# Designing a minibinder for a Knr4/Smi1-like domain

The target was a Knr4/Smi1-like domain-containing protein from Pseudoalteromonas. All structures and binding effects described here were computed, and would need to be confirmed by experiment.

Target sequence: MNDFQASCKKLNHFLKQTEKVKFESGEEYGFILKKRHTEIEIDNFEKKHQICLPEEYKYFLINVGTSKLYIDEYGLGVELYNLEDLKVFSESVFVNMKSLFPSLLIIGSILGRGDLIGFDLEGNRGSSNFSVFSHEDNPEYWLETNSDWSKFSLWLRKLVESEGEDDLI

Starting binder sequence: MSLIEKVNNPAVKAAISLMTPEEKAALERIVEDESASAEELIEFASRLVAAIAKRNPGVDVRSLYYNLLKLMKRLRRELRKARQ

Here is the predicted structure of the unmutated complex.
């Protein structure tokens, strides 16, 4: 079991808790499961939008599920959206302009700060196609102006290893 | 050296640099107050952001608010560890 899969297993364990999880730091976080997607649902999404989702993201969708993670008492944390909501959400982000969905696939947000997270699926970046997009920037130019790209697996591992404190690339 | 001056995070340091000495002292007091509720910390951060924004037109209010909450949360955590 690699480090990414170990992180997913840890998250899955937290998502089974009905109460906030207390950490040795003294922090307490909520973990709220939304939905575990099936392979059929993922395949249908890929066919409908003519895209190929990153393998690590598909693993996450099946084995962990879309969720709210590391939700503290201030309402900070991370949220990952259901596949069926991604298109509508992207359209709400690109108000009065053409949505970049699905080539820029927004999958979630950093709660409180309002930054969005997602993939550049048009392929020039290989497996390091995941990033955090600043709420300060015009979404139309995120792909041109954003310089920090990483793997989804690495970002998720850092999130888990930092107990929710490191949510940047 | 005060608690807030020991912070290494660049974004948090930038937020600290926008505070007056009186605001820094108030931040330290509420962080050290173990009885302060999340609601009190949120209200303090909101008022501090408003004061900073009034002095600094164009500051990113959302980021400032977020970074101040993260700072307060971190400082309270460090104080809990030091008391053990």
């Amino acid at each position: 079991m690699n480090d990414f899969q170990a992180s997913c297993k840890k998250l899955n364990h937290f998502l089974k808790q009905t109460e906030k999880v207390k950490f040795e730091s003294g922090e307490e976080y909520g973990f709220i499961l939304k939905k575990r997607h099936t392979e059929i649902e993922i395949d249908n999404f890929e066919k409908k939008h003519q895209i190929c989702l990153p393998e690590e993201y598909k693993y996450f969708l099946i084995n962990v599920g879309t969720s709210k993670l590391y939700i503290d008492e201030y309402g900070l944390g991370v949220e990952l959206y259901n596949l069926e909501d991604l298109k509508v959400f992207s359209e709400s982000v690109f108000v009065n302009m053409k949505s970049l969905f699905p080539s820029l696939l927004i999958i979630g947000s950093i709660l409180g700060r309002g930054d969005l997270i997602g993939f550049d699926l048009e392929g020039n970046r290989g497996s390091s196609n995941f990033s955090v997009f600043s709420h300060e920037d015009n979404p139309e130019y995120w792909l041109e102006t954003n310089s920090d790209w990483s793997k989804f697996s690495l970002w998720l591992r850092k999130l888990v290893e930092s107990e929710g404190e490191d949510d940047l690339i | 050296m005060s608690l807030i001056e020991k912070v290494n995070n660049p974004a948090v340091k930038a937020a600290i640099s926008l505070m007056t000495p009186e605001e820094k002292a108030a931040l330290e007091r509420i962080v050290e107050d173990e009885s302060a509720s999340a609601e009190e910390l949120i209200e303090f951060a909101s008022r501090l952001v408003a004061a900073i924004a009034k002095r600094n037109p164009g500051v990113d209010v959302r980021s400032l608010y977020y970074n101040l909450l993260k700072l307060m949360k971190r400082l309270r955590r460090e104080l809990r560890k030091a008391r053990q």

The 84-residue binder rested mainly on target loops. From its helix 3, A38, L41 and I42 packed against target Y74. Helix 4 stretched from target H135 and R113, past L76, to the acidic D72, E165 and E27, which formed salt bridges with its lysines and arginines. Each design was built from and compared with the baseline, the best design up to that point.

## 1. D60E and Y66F

Binder position 60, in a loop, went from D to E, and position 66, in helix 4, from Y to F. D60 had hydrogen-bonded to target H135 and lain against E136. Y66 had packed on target L76, I110, G112 and R113, hydrogen-bonding to R113 and D167.

The model suggested lower affinity and could not place the binder reliably. Losing the tyrosine hydroxyl was a plausible cause, but the two substitutions were not separated.

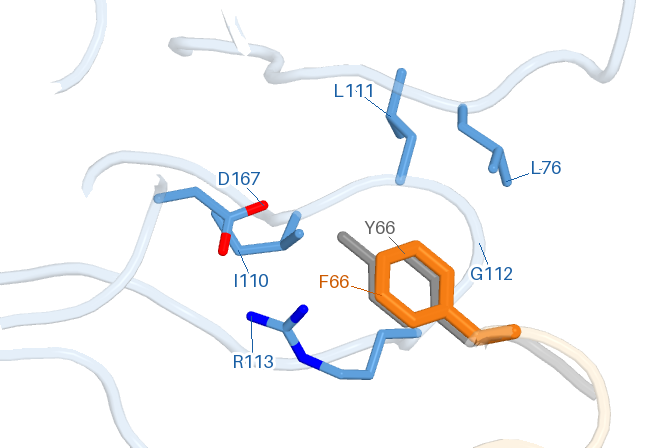
Y66F with target L76, I110, R113 and D167, showing the old side chain in gray, the new in orange and target residues in blue. Each close-up shows one of several predicted models, with close polar atoms joined by dashes; the text follows the consensus of the predictions, so the two can differ.

## 2. R77P

R became P at position 77 in helix 4, where arginine had touched target S25 and formed a salt bridge with E165.

The variant's predicted hold was weaker, and its placement uncertain. Proline removes the charge and lacks the backbone NH that a helix needs; either could have mattered.

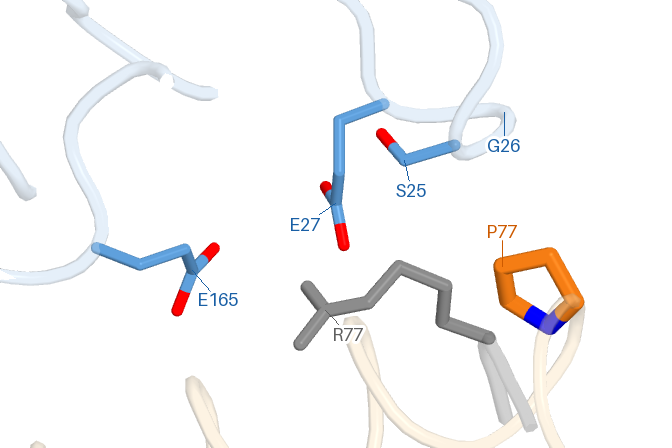
R77P with target S25, E27 and E165.

## 3. S63T

S became T at position 63 in helix 4, where serine had only grazed target R113, H135 and E136.

The variant was predicted to preserve affinity, so the baseline stayed. T63 hydrogen-bonded to target H135 while binder R62 lost its packing on R113, perhaps an even trade.

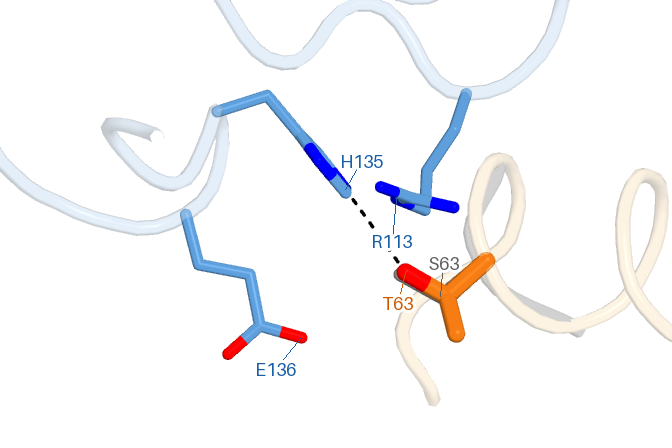
S63T with target R113, H135 and E136.

## 4. R62E

R became E at position 62 in helix 4, where arginine had packed against target R113 and H135.

The variant performed worse than the baseline in the model, with no dependable bound arrangement. A carboxylate may have suited this packing site poorly, especially with target E136 nearby.

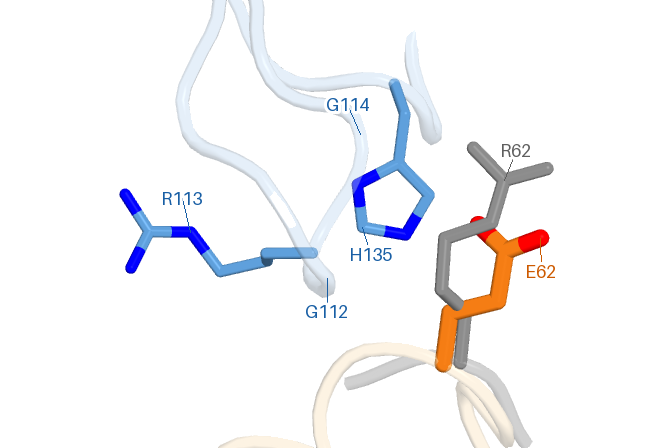
R62E with target R113 and H135.

## 5. L69P

L became P at position 69, midway along helix 4, where leucine had rested on target Y74 and L76.

According to the prediction, the binder became worse at holding the target, and its position was unresolved. Proline probably distorted the helix while removing hydrophobic contact.

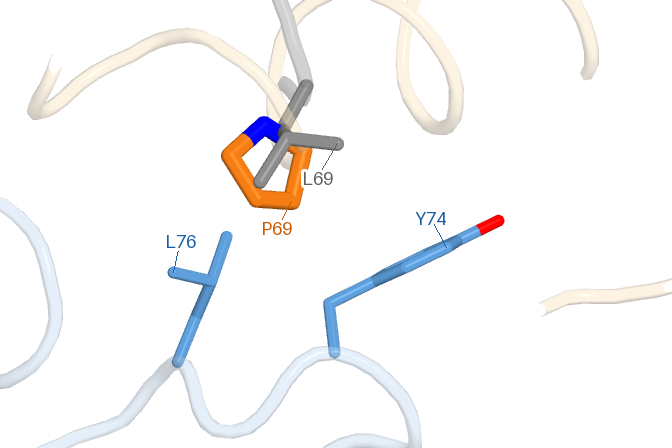
L69P, laid onto the earlier design's pose, with target Y74 and L76.

## 6. M72I

M became I at position 72 in helix 4, where methionine had made no consistent target contact.

The model suggested higher affinity, and this became the baseline. I72 only brushed target Y74, and binder Y66 lost its packing on I110, so the contacts did not explain the gain.

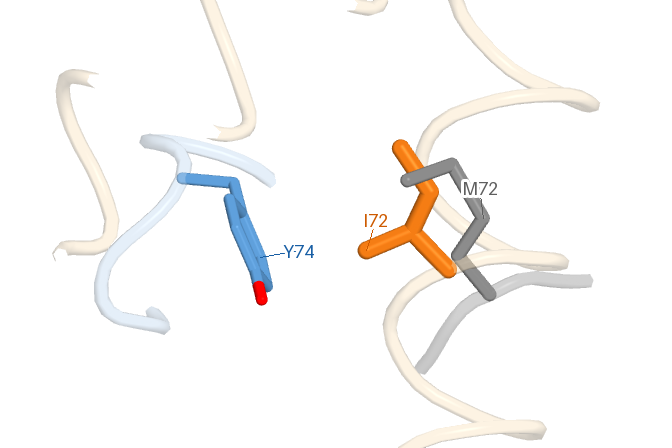
M72I with target Y74.

## 7. L41I

L became I at position 41 in helix 3, where leucine had packed on target Y74.

The predicted hold was stronger, and I41 was carried forward. It still met target Y74, while binder K73 stopped packing on Y29. Isoleucine's earlier branch may have fitted the ring better, though no added contact showed this.

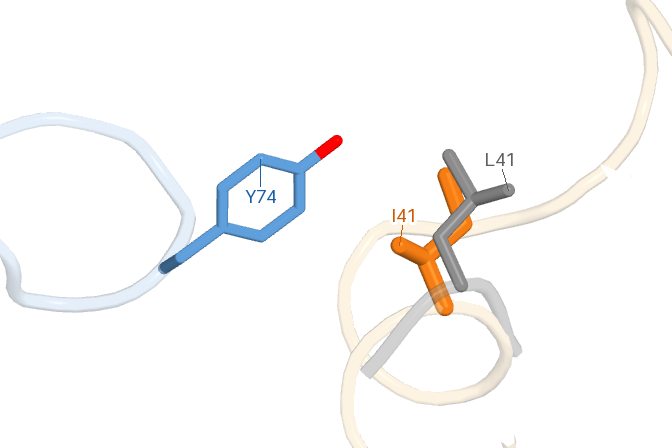
L41I with target Y74.

## 8. S63A and K70R

In helix 4, S became A at position 63 and K became R at position 70. In this baseline, S63 had hydrogen-bonded to target H135 and K70 had packed on L76.

The pair was predicted to lower affinity. A63 made only glancing contacts, R70 traded target L76 for a salt bridge with D167, and binder Y66 lost its hydrogen bond to R113. The new charge pair apparently did not repay the losses.

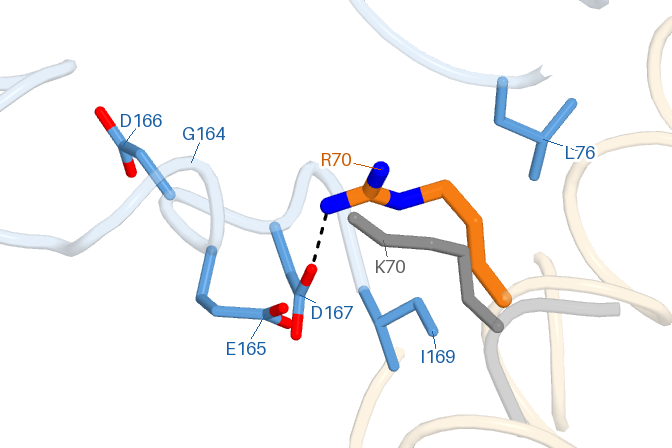
K70R with target L76, E165 and D167.

## 9. D60N

D became N at loop position 60, where aspartate had hydrogen-bonded to target H135 close to the like charge of E136.

The variant performed on par with the baseline in the model and was not kept. N60 hydrogen-bonded to both target residues, but binder Y66 lost its bond to R113. Relieving the repulsion seemed to bring little net benefit.

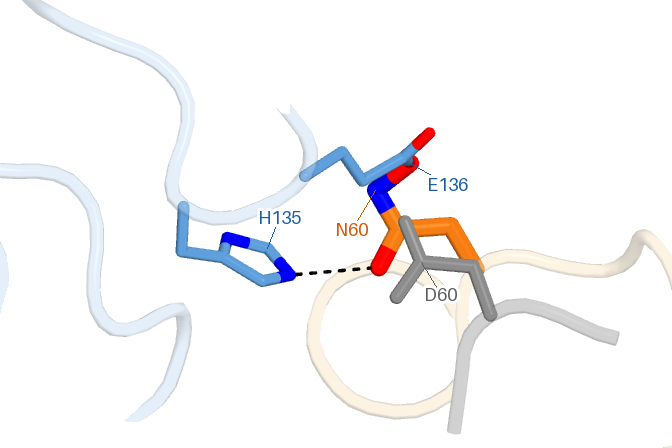
D60N with target H135 and E136.

## 10. R62H and K73V

In helix 4, R became H at position 62 and K became V at position 73. R62 had packed on target H135; K73 had packed on E27 and Y74 and formed a salt bridge with D72.

According to the prediction, the binder became far worse at holding the target and had no reliable placement. Valine could not replace lysine's reach or charge, although histidine may have contributed too.

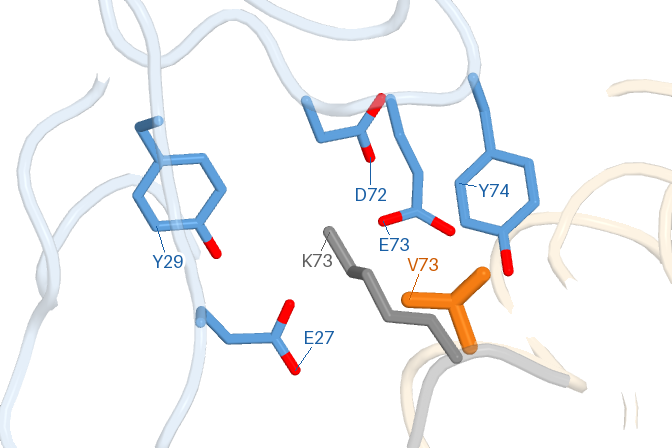
K73V with target E27, Y29, D72 and Y74.

## 11. Y66R and R77K

In helix 4, Y became R at position 66 and R became K at position 77. Y66 had lain across target L76, I110, G112 and R113, bonding to R113 and D167. R77 had touched target S25 and formed salt bridges with E27 and E165.

The model suggested far lower affinity and left the complex uncertain. Replacing a ring with a positive charge beside target R113 seemed the likelier cause, since K77 kept its charge, but neither substitution was isolated.

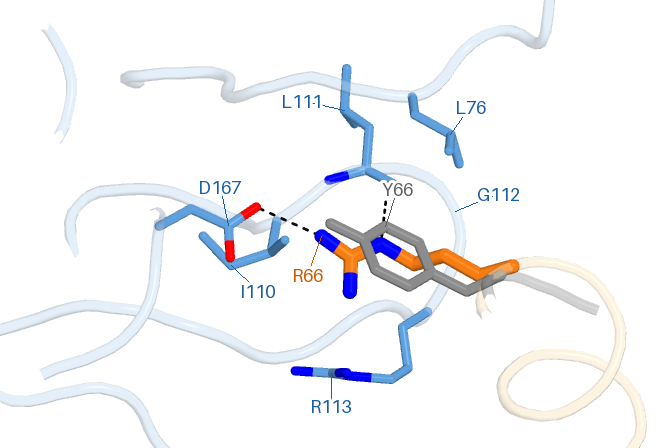
Y66R with target L76, I110, R113 and D167.

## 12. Y66M

Y became M at position 66, where tyrosine had combined packing on target L76, I110, G112 and R113 with hydrogen bonds to R113 and D167.

The predicted hold was far weaker, with no trustworthy pose. Hydrophobicity alone was apparently insufficient: methionine offers neither a flat ring nor a hydroxyl.

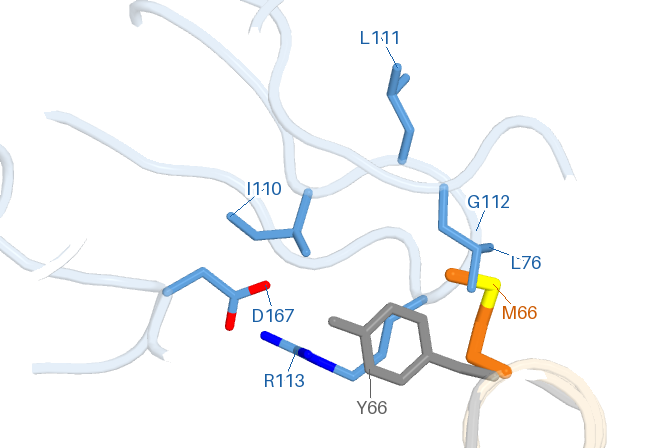
Y66M, laid onto the earlier design's pose, with target L76, I110, R113 and D167.

## 13. V12Y and D60Y

V became Y at position 12 in helix 1, and D became Y at loop position 60. V12 had made no lasting target contact, while D60 had met target H135 and E136.

The pair was predicted to enhance affinity and became the baseline. Y12 hydrogen-bonded to target E165, and Y60 packed on E136. Binder K70 gained a hydrogen bond to the E165 backbone and a salt bridge with D167, and binder R74 paired with E165, though Y66 lost its bond to R113. Fuller engagement of this acidic loop may have explained the gain.

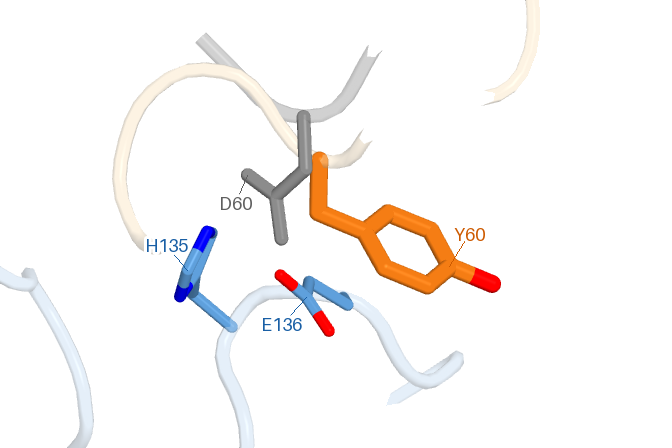
D60Y with target H135 and E136.

## 14. R62I and S63T

In helix 4, R became I at position 62 and S became T at position 63. R62 had packed on target R113 and H135, while S63 had skimmed those residues and E136.

The variant outperformed the baseline in the model, and both substitutions were kept. I62 retained the packing, and T63 hydrogen-bonded to target E136. Isoleucine may have helped by removing a like charge beside R113, but S63T had been tested alone only in an earlier background, so credit remained uncertain.

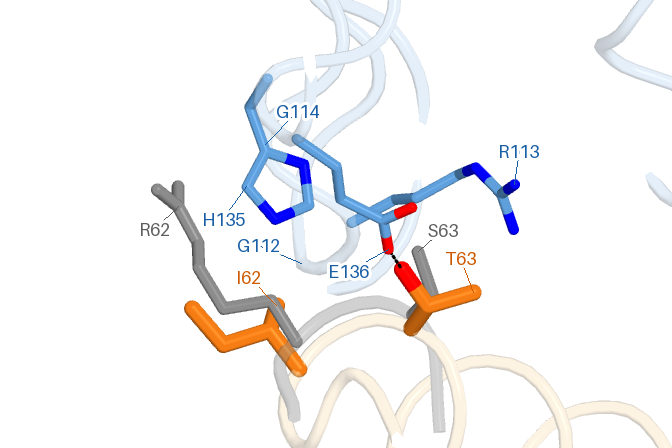
R62I and S63T with target R113, H135 and E136.

## 15. Y66F and N67E

In helix 4, Y became F at position 66 and N became E at position 67. Y66 had covered its usual patch and hydrogen-bonded to target D167; N67 had lightly touched R113.

According to the prediction, the binder became far worse at holding the target and could not be placed with confidence. The missing hydroxyl was again a suspect, as was adding an acid near a largely acidic surface.

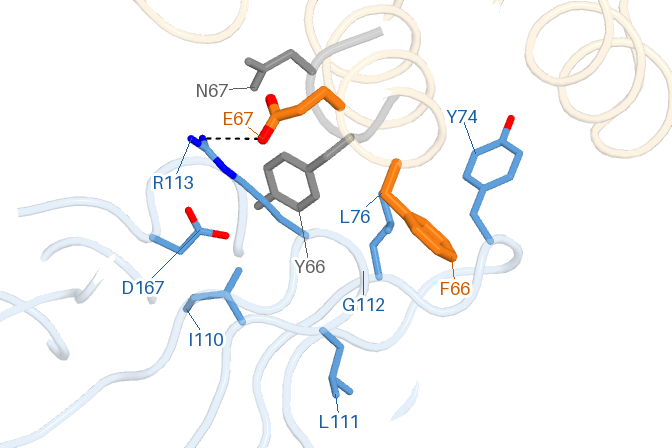
Y66F and N67E with target L76, R113 and D167.

## 16. I41T and Y60G

I became T at position 41 in helix 3, and Y became G at loop position 60. I41 had packed on target Y74, and Y60 on E136.

The model suggested higher affinity, making this the baseline. T41 kept its packing, G60 hardly reached target E136, and binder R76 gained a hydrogen bond to target Y74. That bond or a more flexible loop may have helped.

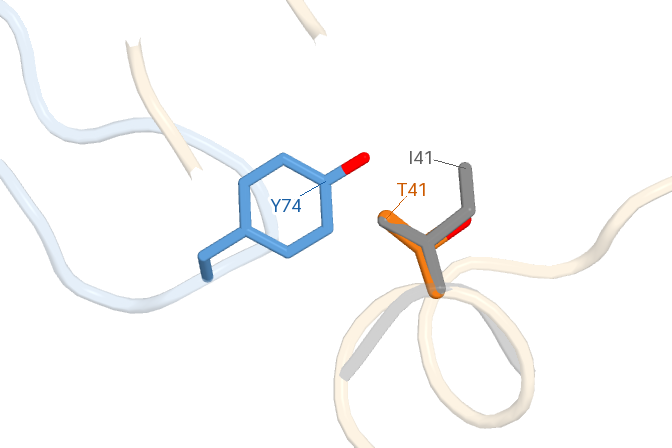
I41T with target Y74.

## 17. T41D and L69F

T became D at position 41 in helix 3, and L became F at position 69 in helix 4. Both had packed on target Y74, with L69 also touching L76.

The predicted hold was essentially unchanged, so the baseline stayed. F69 kept both contacts, and D41 hydrogen-bonded to target Y74 but sat near the like charge of E73. Binder K70 and K73 gained contacts with target G164 and E27, while others disappeared, including the bond from binder R76. Gains and losses may have cancelled.

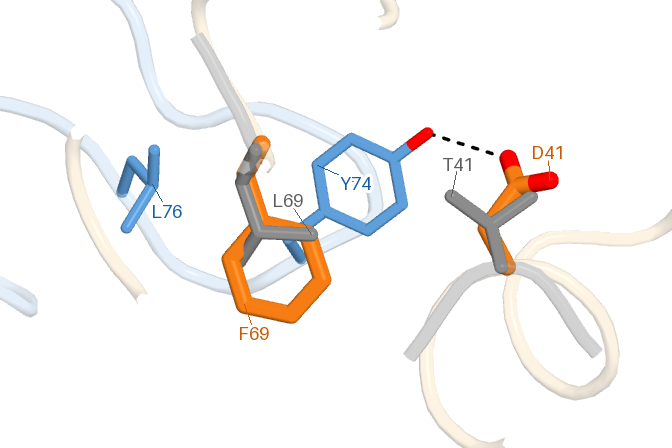
L69F and T41D with target Y74 and L76.

## What the predictions favored

Design 16 was the best overall, carrying V12Y, L41T, D60G, R62I, S63T and M72I. Its interface was confidently modelled, and it was predicted to bind far better than the start.

Final binder sequence: MSLIEKVNNPAYKAAISLMTPEEKAALERIVEDESASAEETIEFASRLVAAIAKRNPGVGVITLYYNLLKLIKRLRRELRKARQ

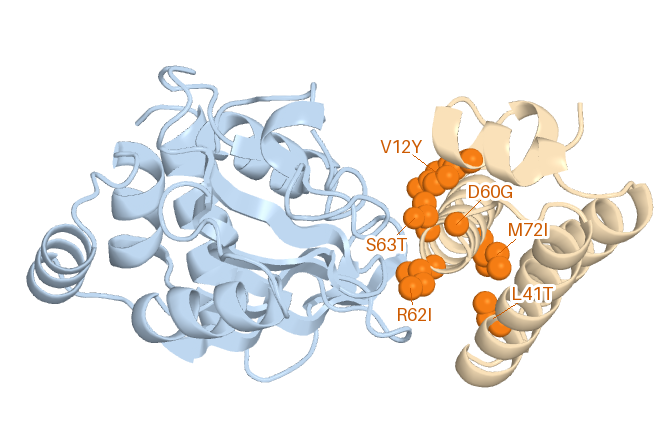
The final complex, with the target in pale blue, the binder in pale orange and side chains that differ from the start as orange spheres.

The predictions favored tyrosine at binder position 66, packing on target L76, I110, G112 and R113 and hydrogen-bonding to D167. Every design replacing it fared worse, though only methionine was tested alone. Target Y74 was best surrounded by binder A38, I42, L69 and a beta-branched residue at 41, with I72 nearby.

Along helix 4, the favored design kept the long, positive K70, K73, R74, R77 and R80 facing target D167, D72, E165 and E27, with binder Y12 also bonding to E165. Near target H135 and E136, it used hydrophobic I62 and hydroxyl-bearing T63, while binder position 60 needed no side chain. The predictions argued against proline in helix 4, an acid at 62 and, less directly, removing the charge at 73.